# Fitting a minibinder to a FokI cleavage domain

A lone cysteine sits on a strand of the binding site, among hydrophobic side chains and a few charged ones. It belongs to our target, a FokI cleavage domain-containing protein from Caldibacillus debilis.

Target sequence: MFEASYLNMAISGTELATEFEIATKGIFEQLDFRATHVGNIPLNPDVFAESPLNYSGVIDTKAYRNYSITNDHRNRMINNYIPTYQSRYGNVQFFMYVGDGFGSNIDSQIQNIAQRTEVNGCVITARNLIRLLKLMIKSPI

Starting binder, 65 residues in two helices: DEREREREAIEARMREVMIFLLRAYIAKRKEEAGGRNSEEIEELERMLEEVEEQVKDYYRRRRRR

Predicted complex (target, then binder):
Amino acid sequence: MFEASYLNMAISGTELATEFEIATKGIFEQLDFRATHVGNIPLNPDVFAESPLNYSGVIDTKAYRNYSITNDHRNRMINNYIPTYQSRYGNVQFFMYVGDGFGSNIDSQIQNIAQRTEVNGCVITARNLIRLLKLMIKSPI
Amino acid sequence: DEREREREAIEARMREVMIFLLRAYIAKRKEEAGGRNSEEIEELERMLEEVEEQVKDYYRRRRRR
Repeated sequence: MFEASYLNMAISGTELATEFEIATKGIFEQLDFRATHVGNIPLNPDVFAESPLNYSGVIDTKAYRNYSITNDHRNRMINNYIPTYQSRYGNVQFFMYVGDGFGSNIDSQIQNIAQRTEVNGCVITARNLIRLLKLMIKSPI
Repeated sequence: DEREREREAIEARMREVMIFLLRAYIAKRKEEAGGRNSEEIEELERMLEEVEEQVKDYYRRRRRR
């Protein structure tokens, strides 16, 4: 069953990290994005998702129960991922971190990224991402 | 308390991104229907309007402070 498998990937750490990335790409494909798995490429996010309305999102997956964004990871999103994809593909409108849970200071970390890039962003748990998919799609996975 | 305010902020940001996801999905469903309306599209549009209002309400409450 996809849901149970996806939730297991989300807590796997490095063991199933690539599987988690690919499965997350698949979720965005079901939401009718053109999604590309780029996590195997150094200095890239994990998934790049292009909407049919000519905007896109940058997605990083973190298969951990209590993820906090390090200074290095924040700087990569601010200075590398978002600007590079904005320059090449245009109109990056959101960023997202998908994981199993996030640290207590996560909102201030997201706010810093959003202020510096002027791109909206969020964190979401794997469980809530599946709940969102089920709400939007009549034929859930 | 501060934990509750942080939870509200996280949820508001999630809703802001959800708006981008809903808009993309609705546009694709409309294109596939050739512009015809359906109950599914109407439900999705109502969901989008509700989420948009929830985001506006959040910022309205924060601005009051």

All structures and outcomes here come from computation, not measurement. Each variant mutates the binder and is compared with the reference, the best design so far.

## 1. Positions 10 and 13

Q: What do valine in place of Ile10 and histidine in place of Arg13 do in the first helix?

A: Predicted binding is far weaker. In the reference, Ile10 rests against target Ile106 and Asp107, and Arg13 forms a salt bridge with Asp107. The variant cannot be placed reliably, and neither mutation can be singled out.

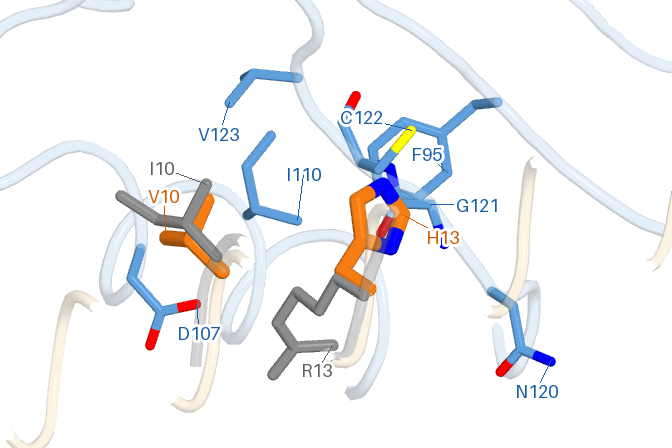
Valine at 10 and histidine at 13 overlaid on the earlier pose near target Asp107, Ile110 and Cys122, with old side chains gray, new ones orange and target residues blue. Each close-up shows one of several predicted models, with close polar atoms joined by dashes; the discussion ignores those that don't recur across predictions.

## 2. Position 23

Q: What about alanine in place of Arg23, further along that helix?

A: It is expected to hurt greatly. Arg23 only grazes target Leu53 and Tyr55, and the variant's placement is uncertain, so contacts do not explain the loss.

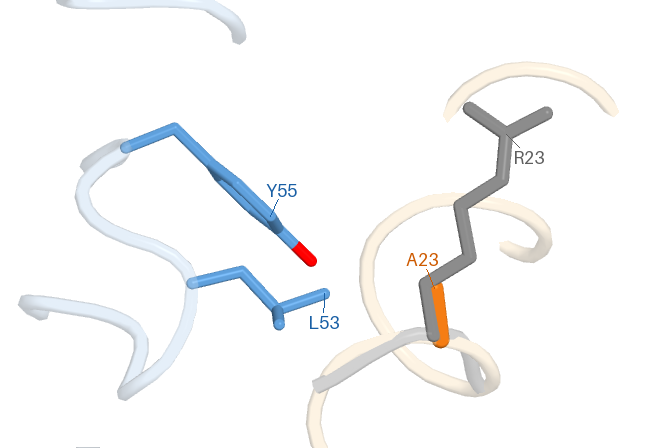
Alanine at 23, with target Leu53 and Tyr55.

## 3. Position 43

Q: How does arginine in place of Glu43 fare in the second helix?

A: The predicted effect is positive, and this becomes the reference. A salt bridge to target Lys138 gives way to hydrogen bonds with the backbone of target Leu135 and Met136, which may anchor this edge of the interface.

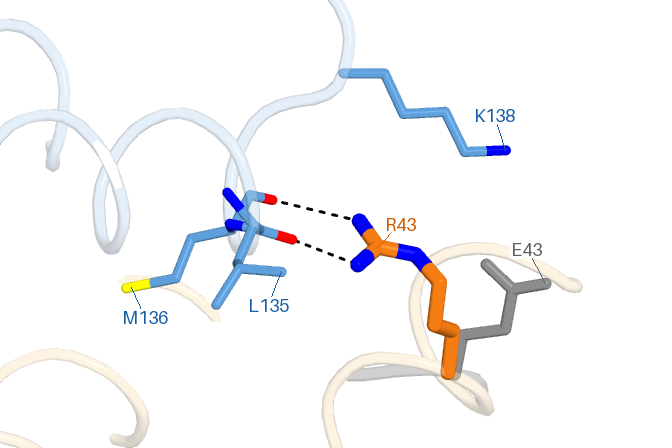
Arginine at 43, with target Leu135, Met136 and Lys138.

## 4. Position 28

Q: What follows from tyrosine in place of Lys28, late in the first helix?

A: Predicted binding is much weaker. Lys28 lies against target Asp32, where a flexible, positive side chain plausibly fits better than a bulky ring. The variant gives no dependable pose to check this.

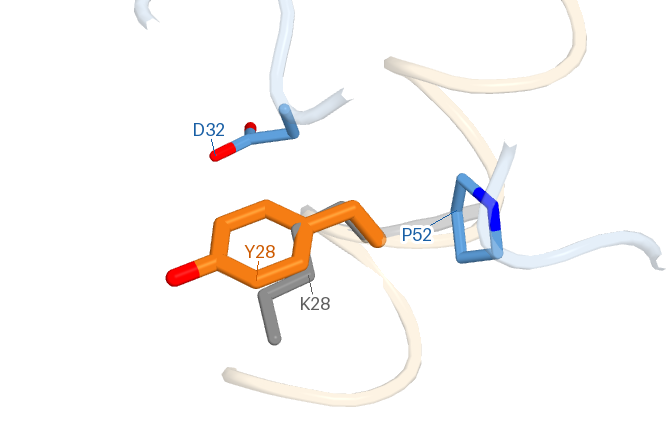
Tyrosine at 28 overlaid on the earlier pose, with target Asp32 and Pro52.

## 5. Positions 18 and 38

Q: What about alanine in place of Met18, with threonine in place of Ser38?

A: Predicted binding hardly changes, so the reference stays. Alanine still touches target Leu132, suggesting that methionine's length is dispensable. Position 38, in the binder's loop, makes no lasting contact either way.

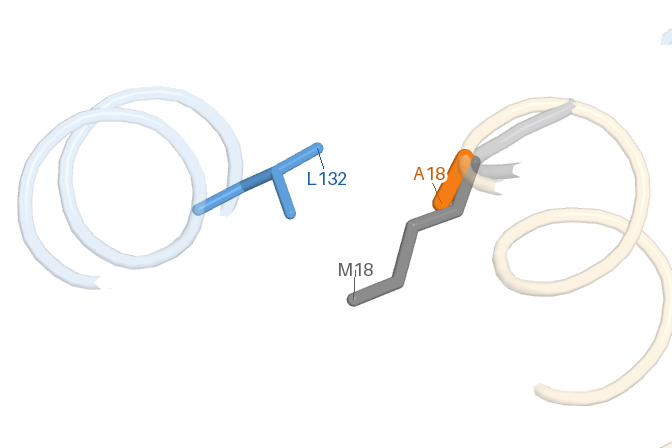
Alanine at 18, with target Leu132.

## 6. Positions 13, 20 and 24

Q: How do serine in place of Arg13, tyrosine in place of Phe20 and glycine in place of Ala24 combine?

A: They are expected to hurt. Serine loses the salt bridge to target Asp107, and glycine loses packing against target Phe33 and Pro52. Tyrosine adds hydrogen bonds to target Gln93 and Asn120, apparently without compensating.

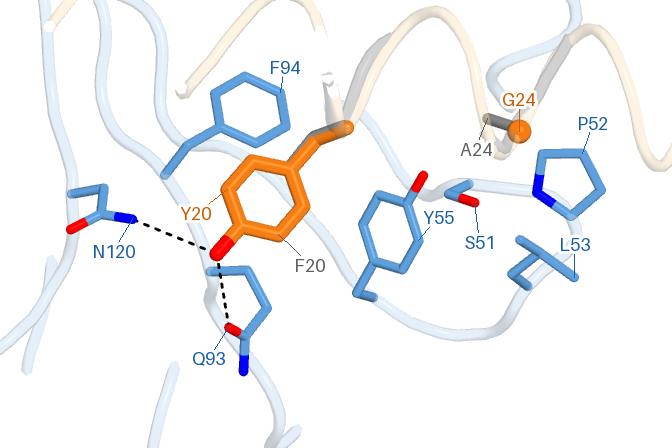
Tyrosine at 20 and glycine at 24, with target Pro52, Tyr55, Gln93 and Asn120.

## 7. Positions 14 and 16

Q: What do glutamine in place of Met14 and isoleucine in place of Glu16 do in the first helix?

A: This variant is predicted to bind more tightly and becomes the reference. Where methionine touched target Ile124, glutamine meets Cys122 and hydrogen-bonds to the Val123 backbone. Isoleucine settles against target Asn120, which glutamate only brushed. Either mutation could be responsible.

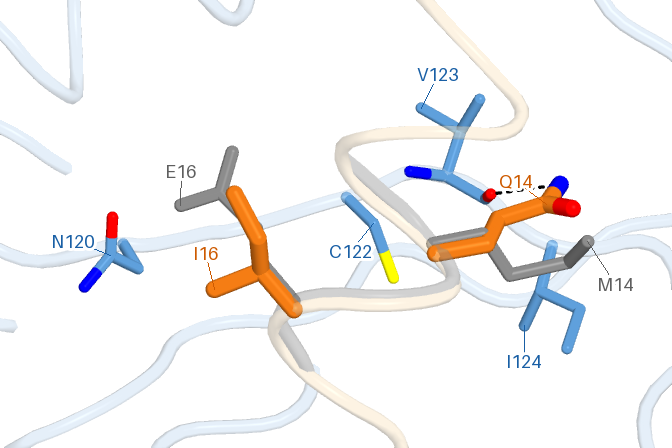
Glutamine at 14 and isoleucine at 16, with target Asn120, Cys122, Val123 and Ile124.

## 8. Position 10

Q: What about leucine in place of Ile10?

A: The predicted effect is negative. Leucine touches target Ile106 and adds Asp107, but binder Glu6 loses its hydrogen bonds to their backbone. The different branching may nudge the helix.

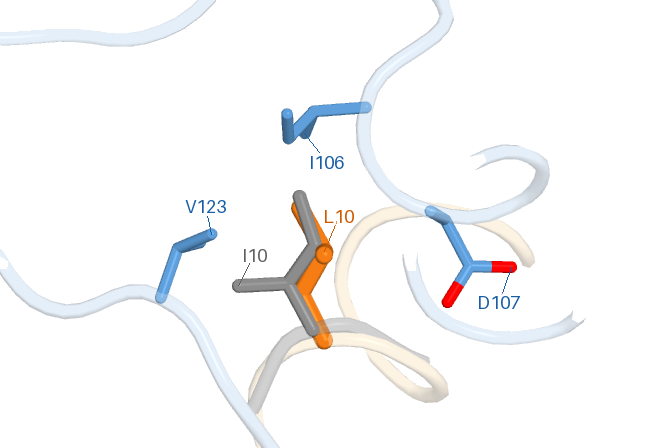
Leucine at 10, with target Ile106, Asp107 and Val123.

## 9. Positions 13 and 20

Q: How do serine in place of Arg13 and tyrosine in place of Phe20 fare as a pair?

A: Predicted binding is weaker. Tyrosine again hydrogen-bonds to target Gln93 and Asn120, but serine gives up the bridge to target Asp107 and scarcely reaches the surface.

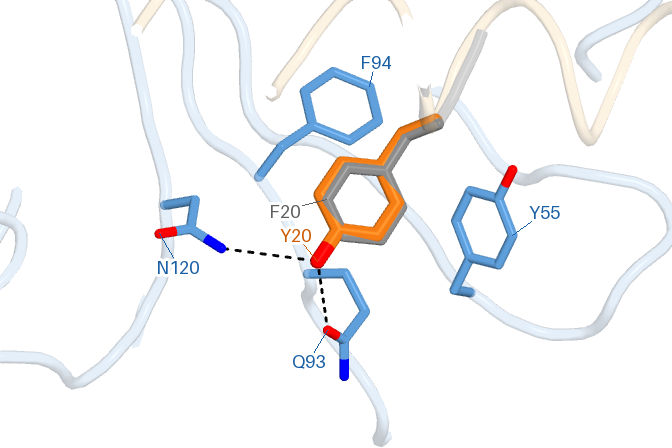
Tyrosine at 20, with target Tyr55, Gln93, Phe94 and Asn120.

## 10. Position 13

Q: And serine in place of Arg13 alone?

A: It is expected to hurt. Serine touches target Cys122 but loses the Asp107 bridge and the packing against Ile110 and Gln111. Lost reach and charge could therefore also account for variants 6 and 9.

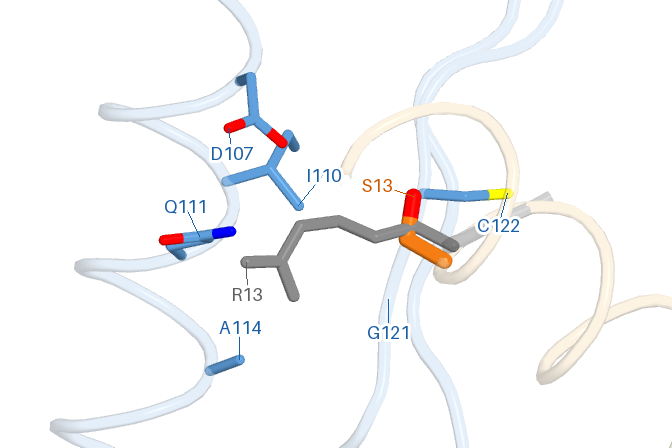
Serine at 13, with target Asp107, Ile110, Gln111 and Cys122.

## 11. Position 22

Q: What does serine in place of Leu22 do in the first helix?

A: The variant is predicted to bind far more weakly. Leu22 leans on target Met136, a hydrophobic contact that small, polar serine probably cannot replace. No trustworthy pose emerges.

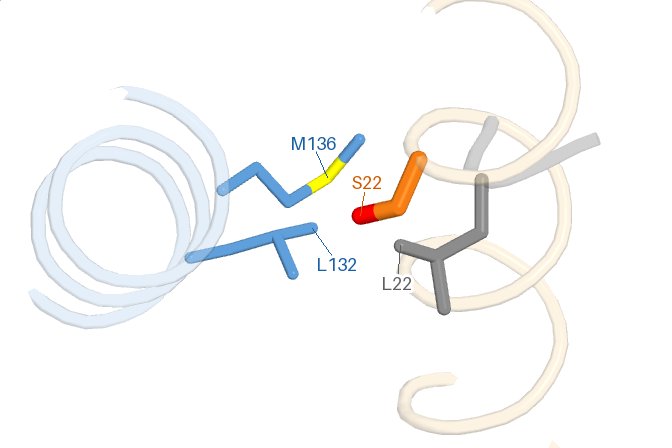
Serine at 22 overlaid on the earlier pose, with target Leu132 and Met136.

## 12. Position 43

Q: What about aspartate in place of Arg43?

A: The predicted effect is neutral, and arginine stays. Aspartate trades hydrogen bonds to the backbone of target Leu135 and Met136 for a salt bridge with Lys138. Glutamate also made that bridge yet trailed arginine, so charge alone does not explain this position.

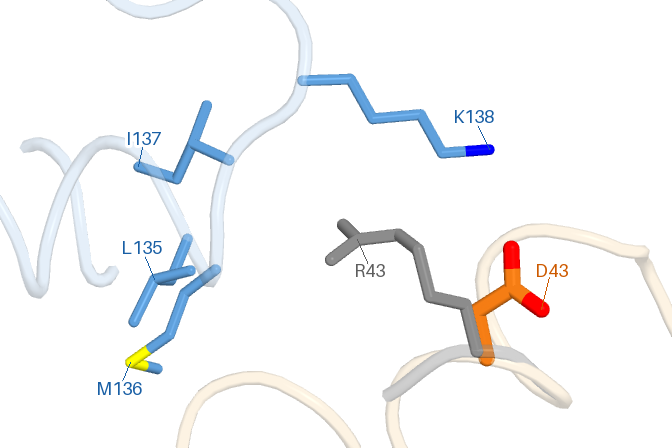
Aspartate at 43, with target Leu135, Met136 and Lys138.

## 13. Positions 20 and 29

Q: How do leucine in place of Phe20 and glutamate in place of Arg29 affect the design?

A: They are expected to hurt badly. Leucine keeps the ring's target partners, Tyr55, Gln93 and Phe94. Late in the first helix, glutamate puts negative charge beside target Asp32, which arginine skimmed. Repulsion, looser packing or both may be responsible.

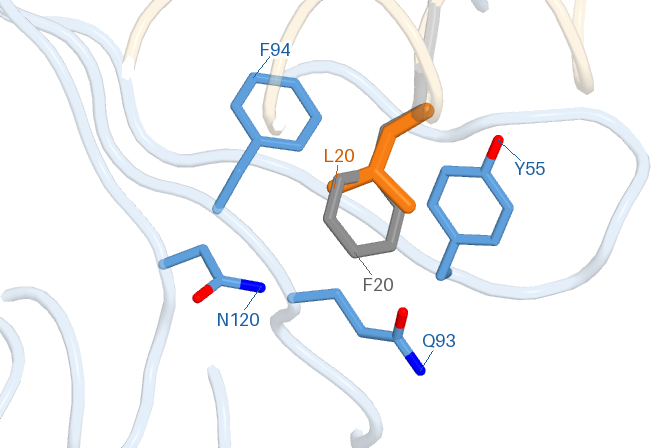
Leucine at 20, with target Tyr55, Gln93 and Phe94.

## 14. Positions 17, 20 and 62

Q: What about alanine in place of Val17, tyrosine in place of Phe20 and lysine in place of Arg62?

A: Predicted binding is stronger, and all three enter the reference. Valine touched target Phe94, Gly121 and Cys122; alanine meets Met96, Cys122 and Ile124, perhaps letting the helix sit closer. Tyrosine adds hydrogen bonds to target Asn120 and the Gln93 backbone. From the second helix, lysine bridges to target Asp107, whereas arginine had no regular partner. No mutation earns the credit alone.

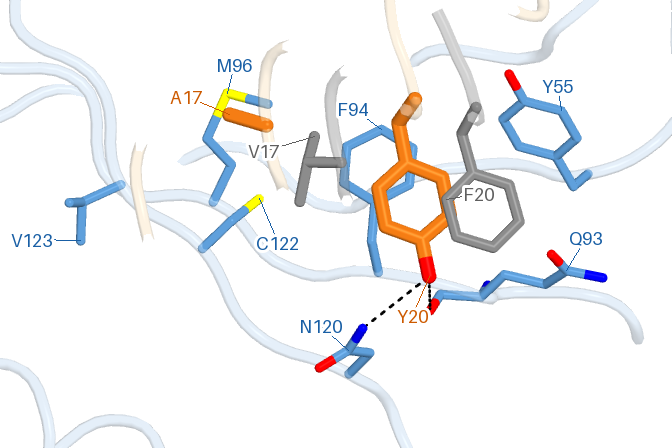
Alanine at 17 and tyrosine at 20, with target Gln93, Met96, Asn120 and Cys122.

## 15. Position 24

Q: What does glycine in place of Ala24 do alone?

A: Predicted binding stays level, and alanine remains. Packing against target Phe33 and Pro52 goes, but the backbone hydrogen bond to Tyr55 survives. Binder Lys28 now touches target Pro52, possibly compensating.

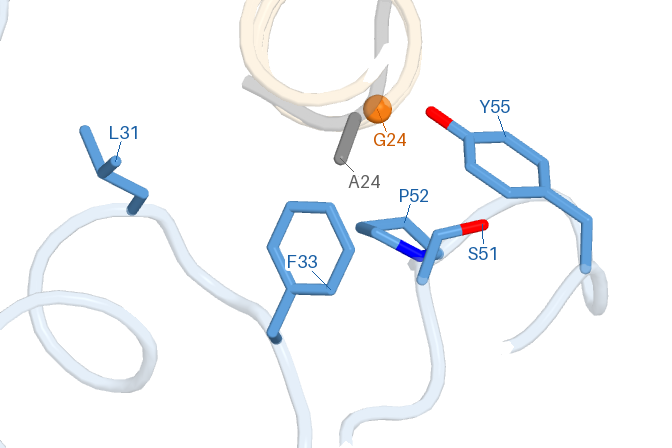
Glycine at 24, with target Phe33, Pro52 and Tyr55.

## 16. Position 10

Q: How does glutamate in place of Ile10 fare?

A: The predicted effect is strongly negative. Isoleucine nestles against target Phe102 and Ile106, while glutamate merely brushes Thr125 and Asn128. A charge probably suits that hydrophobic patch poorly.

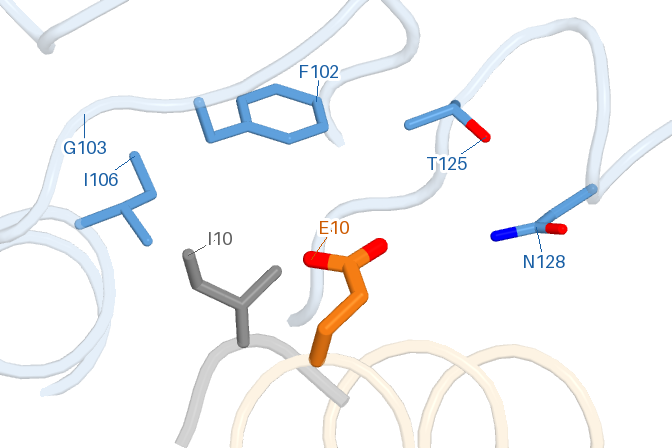
Glutamate at 10, with target Phe102, Ile106, Thr125 and Asn128.

## 17. Positions 17 and 29

Q: What about leucine in place of Ala17, with asparagine in place of Arg29?

A: Predicted binding is far weaker. Asparagine loses the reference's salt bridge to target Asp32. Leucine exchanges target Ile124 for Phe94 and may push the helix outward, since binder Arg13 loses its hydrogen bonds to the target backbone. The two effects cannot be separated.

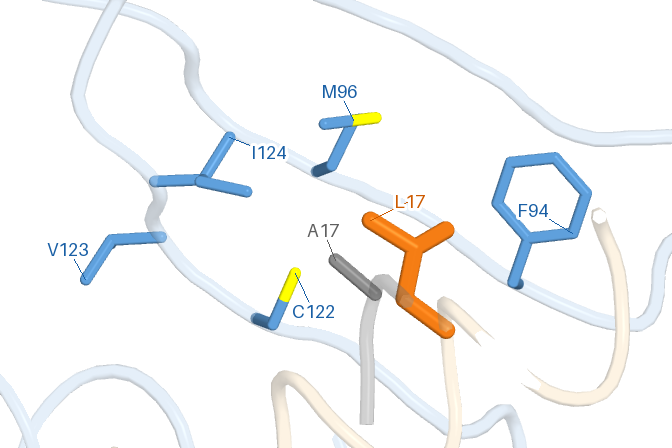
Leucine at 17, with target Phe94, Met96, Cys122 and Ile124.

## 18. Position 6

Q: What does aspartate in place of Glu6 do, early in the first helix?

A: It is expected to make little difference and is not kept. Both side chains touch target Ser104, so the shorter one seems sufficient.

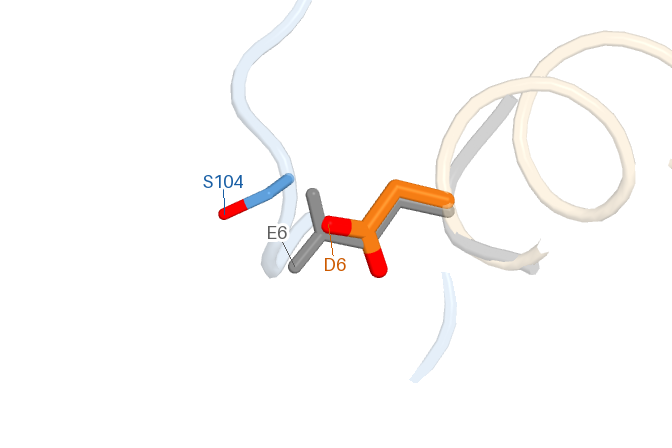
Aspartate at 6, with target Ser104.

## What this target wants

The best design is variant 14, predicted to bind far more tightly than the start, with a confidently modelled interface. It carries Gln14, Ile16, Ala17, Tyr20, Arg43 and Lys62.

Final sequence: DEREREREAIEARQRIAMIYLLRAYIAKRKEEAGGRNSEEIERLERMLEEVEEQVKDYYRRKRRR

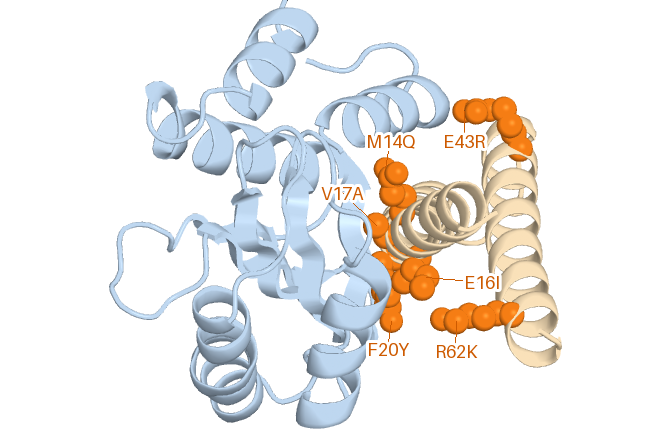
The final complex, target pale blue and binder pale orange, with side chains changed from the start as orange spheres.

The predictions favor an interface carried by the binder's first helix: a long, positive Arg13 reaching target Asp107, Ile10 against target Phe102 and Ile106, and hydrophobic Leu22 on target Met136. They also favor keeping Arg23, for unclear reasons, and positive side chains at 28 and probably 29, near target Asp32.

Along the target's strands, they favor hydrogen-bonding side chains at binder positions 14 and 20, a hydrophobic one at 16 and a small one at 17, though these gains come only in combinations. Positions 6, 18 and 24 tolerate smaller residues, and 43 accepts arginine or aspartate. The predictions argue against shortening Arg13, reshaping or charging Ile10, making position 22 polar, or putting a ring at 28.